Designing a minibinder against a Leeuwenhoekiella STAS/SEC14 domain-containing protein

A phenylalanine at the start of a helix was the landmark of this site on a STAS/SEC14 domain-containing protein from Leeuwenhoekiella. The surrounding surface was largely helical and rich in leucine and methionine, and the binder was a helical minibinder of 69 residues. All structures and binding effects described here were computed, and none was measured.

Target sequence, possibly one domain of the protein: MGLRFFELGDKVLGFVATSKVNEQILEEVHEELEKRLKQHDKIRVYCENASGLPMSFKATMEDLLFKMKYKDRFEKIAIVSDTYSDKLRTKAECTFVRSQCHFFKCHNRTEALQWVSS

Starting binder sequence: NSDEEKEKKKRERVKIVKEVIKSVIDQSGVDLTEERKELEKITDDDDVNDSFKRLEKIFDKVQKKILAN

Folding the sequences together gives this model.
Amino acid sequence: MGLRFFELGDKVLGFVATSKVNEQILEEVHEELEKRLKQHDKIRVYCENASGLPMSFKATMEDLLFKMKYKDRFEKIAIVSDTYSDKLRTKAECTFVRSQCHFFKCHNRTEALQWVSS
Amino acid sequence: NSDEEKEKKKRERVKIVKEVIKSVIDQSGVDLTEERKELEKITDDDDVNDSFKRLEKIFDKVQKKILAN
């Protein structure tokens, strides 16, 4: 299984992808996020790409559309990845959401978890 | 009616994806002149499905060049 998820308290939902982030992985992520959004007005999200592979175009498009659909429903978004293209994509995508949105490298995942929880 | 609404949403998606790719190109520090020109050729006059296929190709080229640097 190429995706794990976890919860930190009642506000943070986290995801770790260990395979290429494609549209199928994003579909699973979005299903879990929508379940949490039924219970809370705003949520915090930690997404880690631990695969070493950049997100596919189809996944990028689907994730961007999801973030725009729920643009007022996120407090904090932490993106964790080692690829430079994911960093640049995240910076571009953060301009389209109203939440605090930060990029971290995988070696800084503890800082990312502390930030998204704070 | 339903078809017109779906087309409008698809064109909005094309516009947003173009903006993201443009921002990635602009901030990369990598010579992506050819990819920028290809991106700018995609307009509302083009077929939406063709636009997405072209955007995917551009995205893949940009991603490869960034990863290679």

In the starting model, the landmark, target F57, was surrounded by V17 from the binder's first helix and L55, E56 and F59 from its third. The first helix also ran past target L64, L65, M68, L88, A92 and F96, while the third reached target P54, M55, Y84 and S85. Each step was made on the baseline, meaning the best design up to that point, and compared with it.

Step 1. The binder mutations V17N and F59Y together were predicted to weaken binding. V17 had touched target F57, and F59 had lain against target F57 and T60, but the variant could not be placed on the target with confidence. Both mutations brought polar groups near the same aromatic ring, where burying them may have been costly. Their effects could not be separated, and neither was kept.

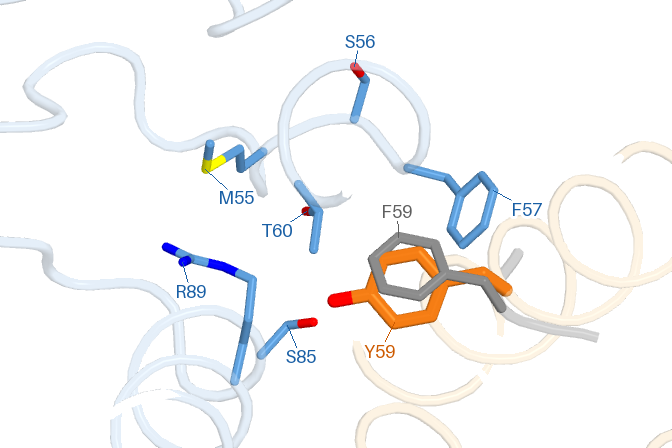
F59Y is shown near target F57 and T60, with the old side chain in gray, the new one in orange and target residues in blue. Dashes in these pictures mark polar contacts in a single prediction; the text goes by what most predictions agree on, which may be fewer bonds.

Step 2. Q63I was computed to be unfavorable. Binder Q63 had rested against target P54 and formed a hydrogen bond to the backbone of target M55. The variant adopted a different pose, in which I63 met target L88, R89 and A92. An isoleucine side chain cannot form hydrogen bonds, so the loss of a polar anchor may have let the binder shift. The baseline stayed as it was.

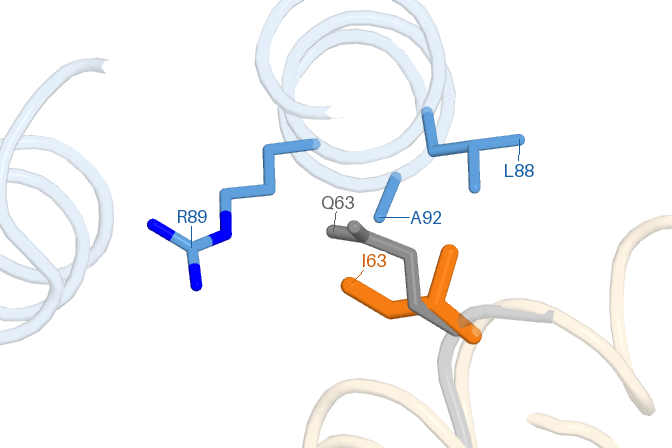
Q63I is shown with target L88, R89 and A92, the old binder laid onto the new pose.

Step 3. With E56I, predicted affinity fell sharply. Binder E56 had contacted target F57, and its replacement left no reliable model of the complex. Although glutamate is charged, its methylene groups can lie against a ring while its tip stays in water. Isoleucine branches close to the backbone and probably could not reproduce that arrangement. E56 was retained.

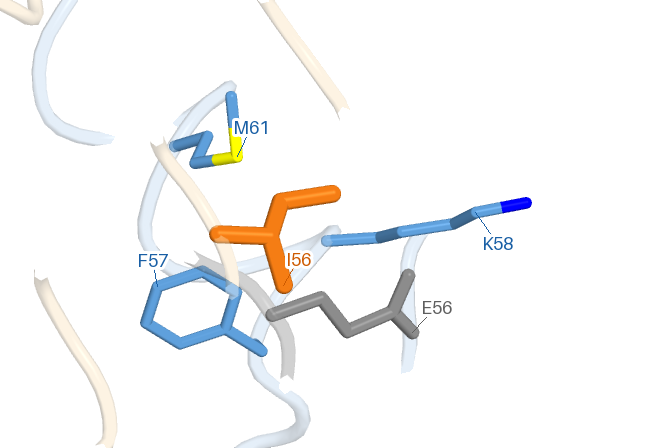
E56I is shown beside target F57, K58 and M61.

Step 4. F59A was predicted to be severely damaging. The ring of binder F59 had covered target F57 and T60, and without it no convincing bound arrangement emerged. Alanine leaves only a methyl group, so the simplest inference was that a large piece of hydrophobic packing had been removed. The mutation was discarded.

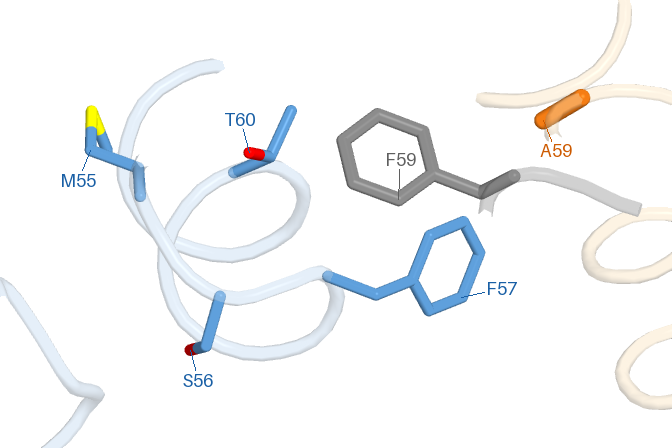
F59A is shown with target M55, S56, F57 and T60.

Step 5. V20H was predicted to strengthen binding. Binder V20 had touched target F96, whereas H20 reached target L64 and R89. Elsewhere, binder I16 gained contact with target L65, binder V17 gained target M61, and the backbone of binder S28 formed a hydrogen bond to target Y84. Binder Q63 and L67 lost contact with target P54, and Q63 also gave up its bond to target M55. Histidine is larger than valine and partly polar, which may have suited a space bordered by both a leucine and an arginine. This variant became the baseline.

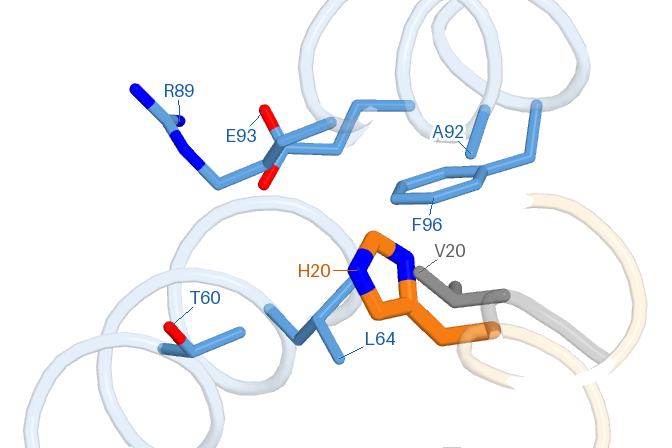
V20H is shown among target T60, L64, R89, A92, E93 and F96.

Step 6. The pair R13L and E56R was computed to be highly unfavorable. Binder R13 had leaned on target L65 and binder E56 on target F57, but the position of the variant was uncertain. One mutation removed a long, charged side chain, and the other reversed a charge next to target K58 in the chain. Either could have been responsible, and both were dropped.

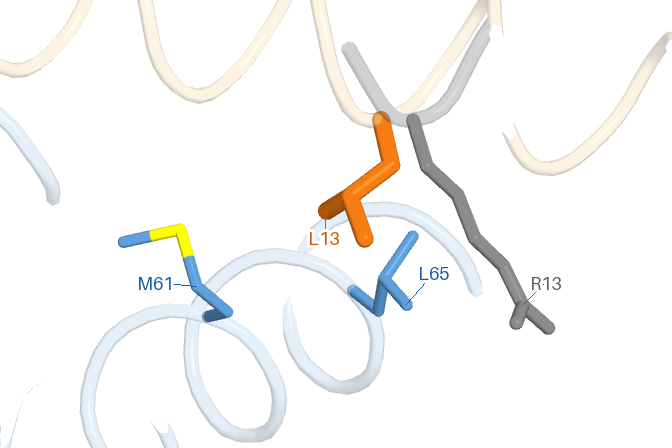
R13L is shown near target M61 and L65.

Step 7. Predicted affinity fell steeply with G29I. Binder G29 lay in a loop and had no consistent contact with the target, yet the variant gave no dependable complex. Contacts therefore did not explain the result. Glycine can adopt backbone angles that are difficult for isoleucine, so the mutation may have strained the turn after the first helix. The glycine stayed.

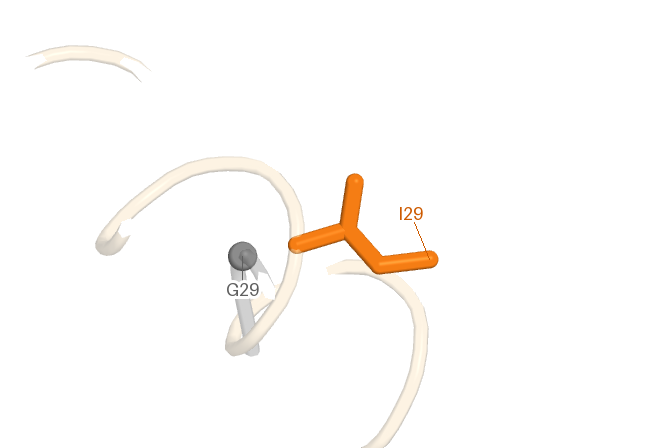
G29I is shown with no target residue close enough to be drawn.

Step 8. Combining R13L with Q63V was predicted to weaken binding greatly. In the baseline, binder R13 touched target L65 and binder Q63 formed a hydrogen bond to target S85. The variant had no trustworthy placement. Valine could not have supplied that bond, but R13L was never tested alone, so the blame could not be divided. Neither mutation was carried forward.

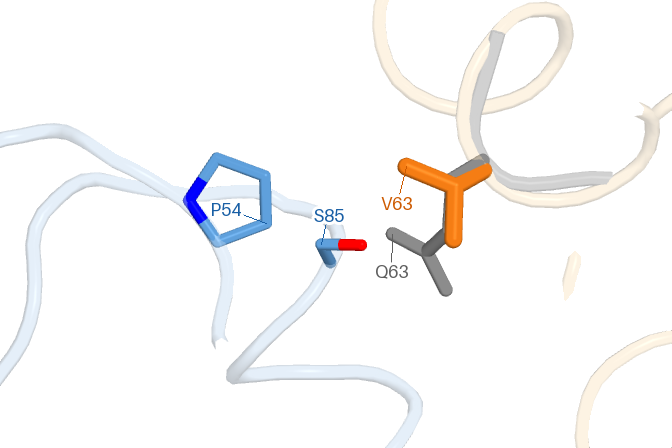
Q63V is shown near target P54 and S85, the variant laid onto the earlier design's pose.

Step 9. E56Q was predicted to be damaging. Binder Q56 still lay against target F57, as the glutamate had, while binder I66 lost its contact with target L88. Glutamine has nearly the shape of glutamate but no charge, which suggested that the negative charge contributed something. The contacts did not reveal what that was, and E56 remained in place.

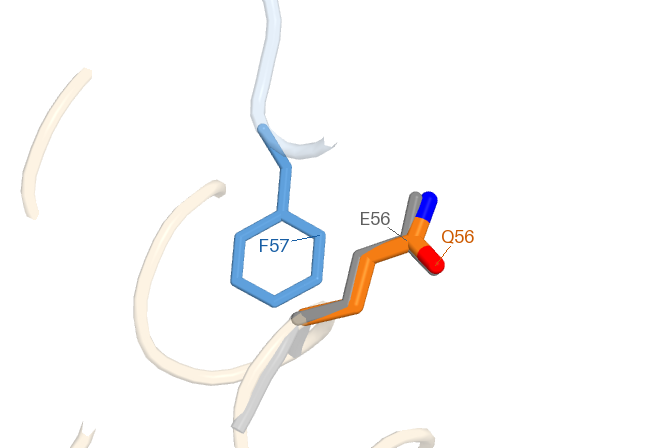
E56Q is shown next to target F57.

Step 10. I16M with F59Y was computed to be strongly unfavorable. Binder M16 kept the isoleucine's contacts with target L65 and M68. Binder Y59 still covered target F57 and T60 and added a hydrogen bond to T60, but lost the phenylalanine's contact with target S56. A new hydrogen bond need not repay the cost of taking a hydroxyl out of water, and flexible methionine may have packed less firmly than isoleucine. Neither explanation was isolated, and the baseline was unchanged.

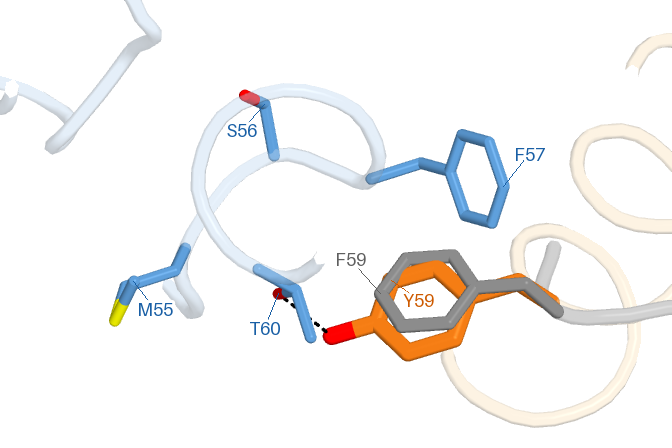
F59Y is shown with target M55, S56, F57 and T60.

Step 11. Q63L on its own caused a large fall in predicted affinity. The hydrogen bond from binder Q63 to target S85 was no longer possible, and the complex could not be modelled with confidence. Leucine, unlike isoleucine and valine, is well suited to helices. The feature shared by all three replacements was the absence of a polar tip, which pointed to hydrogen bonding as the role of this position. Q63 was kept.

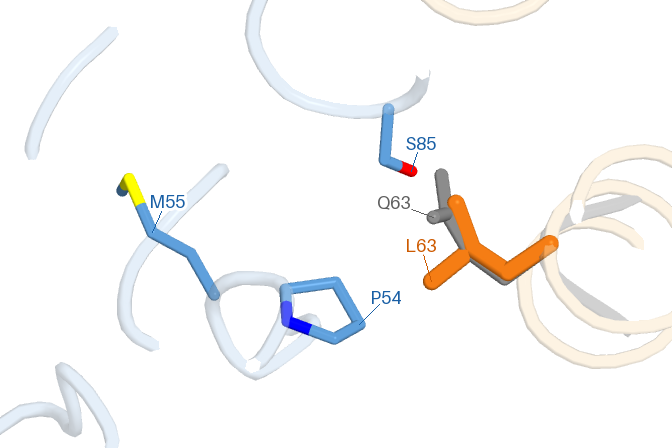
Q63L is shown near target P54, M55 and S85, the variant laid onto the earlier design's pose.

Step 12. S23I was predicted to be advantageous. Binder S23 had touched only target A92, whereas I23 spanned A92 and T95. Binder E19 gained contact with target F96 and binder H20 with target T60 and A92, while binder Q27 lost target K91. The methyl groups of alanine and threonine offered a small nonpolar patch, which isoleucine probably covered better than serine had. The mutation joined V20H in the baseline.

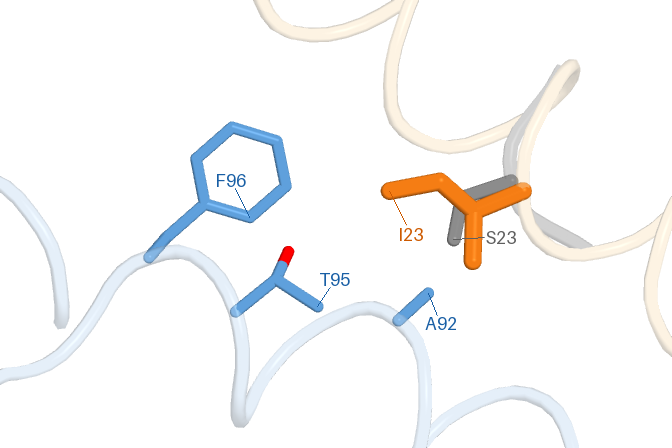
S23I is shown beside target A92, T95 and F96.

Step 13. K22L was computed to be unfavorable. Neither lysine nor leucine at this binder position made a lasting contact with the target, so the interface offered no explanation. Placing a hydrophobic side chain where it probably faced water may have carried a cost with no packing in return. The lysine was retained.

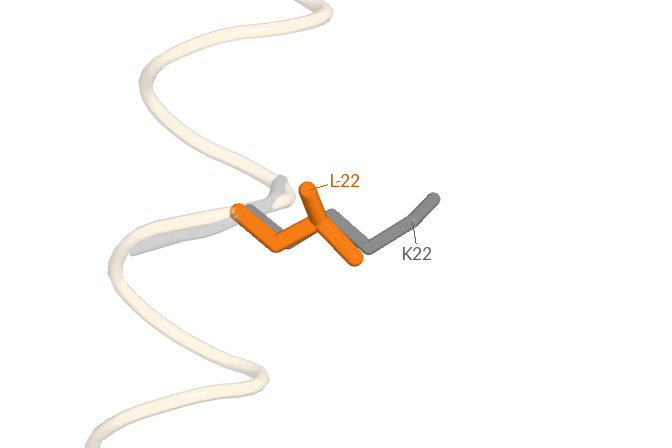
K22L is shown, with no target residue near enough to appear.

Step 14. Predicted affinity rose when V17A and E19K were made together. Binder A17 kept the valine's contacts with target F57 and M61, and binder K19 lay against target F96 as the glutamate had. Binder H20 gained target F96 and lost T60, binder F52 moved from target M61 to F57, and binder I16 lost target L65. Alanine may have let the helix settle closer, or lysine's long aliphatic stem may have suited the F96 ring. Neither could be credited alone, and both entered the baseline.

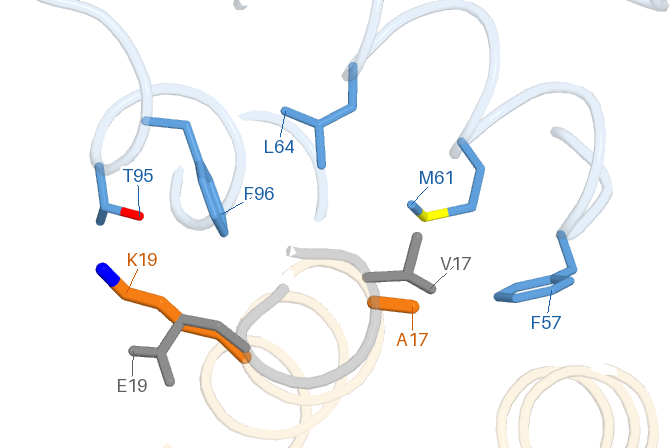
V17A and E19K are shown with target F57, M61, L64, T95 and F96.

Step 15. A17Q was predicted to be very damaging. Binder A17 had sat against target F57 and M61, and with glutamine there the binder found no well-defined place on the target. A longer, polar side chain probably fitted poorly in this close, hydrophobic space, a reading consistent with the earlier pair containing V17N. The alanine stayed.

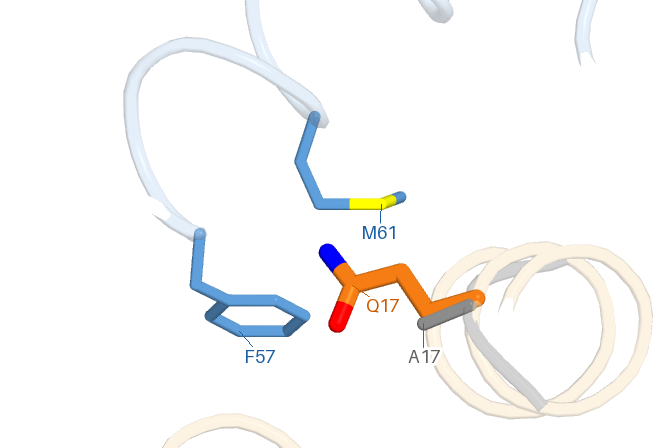
A17Q is shown near target F57 and M61, the variant laid onto the earlier design's pose.

Step 16. E56V was predicted to weaken binding substantially. Binder V56 touched target K58 instead of F57. Binder L55 also lost target F57, and binder F59 lost target S56 and T60, although binder I21 gained target F57 and binder F52 gained target M61. As with isoleucine, an uncharged side chain branched near the backbone appeared unable to maintain the packing around the ring. The mutation was rejected.

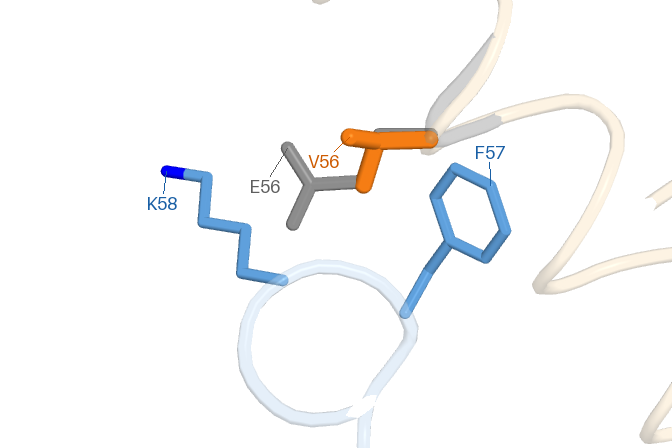
E56V is shown beside target F57 and K58.

Step 17. With I16F, predicted affinity fell. Binder I16 had contacted target L64, M68 and F96, while F16 kept M68 and F96 but lost L64. Binder H20 regained target T60. The flat, rigid ring may have matched this hydrophobic surface less well than isoleucine despite its greater size, and it was not adopted.

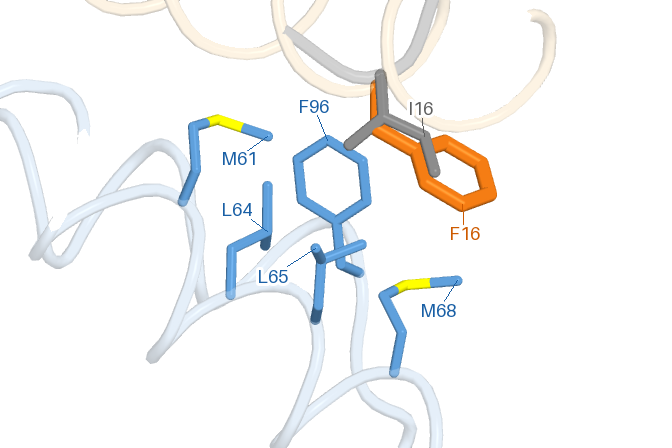
I16F is shown among target M61, L64, L65, M68 and F96.

The best design overall was the baseline established in step 14, carrying V17A, E19K, V20H and S23I. It was predicted to bind far better than the starting design, and its interface was modelled with confidence. In that model, binder Q63 touched target P54 and formed hydrogen bonds to both the M55 backbone and S85.

Final binder sequence: NSDEEKEKKKRERVKIAKKHIKIVIDQSGVDLTEERKELEKITDDDDVNDSFKRLEKIFDKVQKKILAN

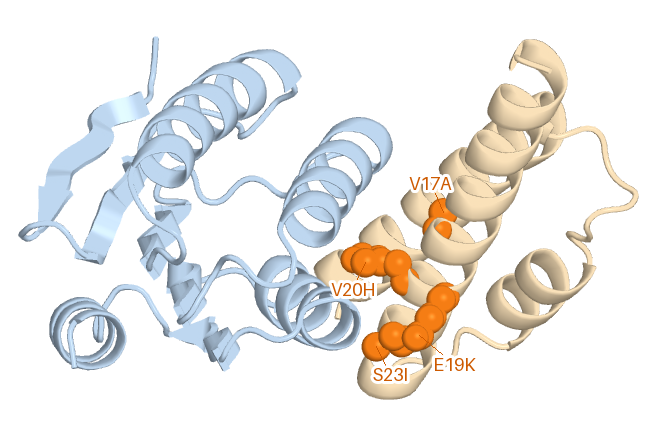
The whole final complex is shown with the target in pale blue, the binder in pale orange and the side chains that differ from the start as orange spheres.

The predictions favored a binder that enclosed target F57 with a phenylalanine at position 59, a glutamate at 56 and a small nonpolar residue at 17, supported by the untested F52 and L55. Along the binder's first helix, they favored isoleucine at 16 against target L64, M68 and F96, histidine at 20 between target L64 and R89, and isoleucine at 23 over target A92 and T95. Alanine at 17 and lysine at 19 were supported only as a pair. On the third helix, they favored a glutamine at 63 able to form hydrogen bonds to target M55 or S85.

The predictions argued against removing the ring at binder position 59, placing glutamine at 17 or phenylalanine at 16, and replacing E56 or Q63 with aliphatic residues. Even glutamine was a poorer choice at 56. Y59, L13, M16, N17 and R56 appeared only in unfavorable pairs, so their individual effects remained uncertain. Away from the interface, the predictions favored leaving binder K22 and the loop residue G29 in place rather than making them hydrophobic.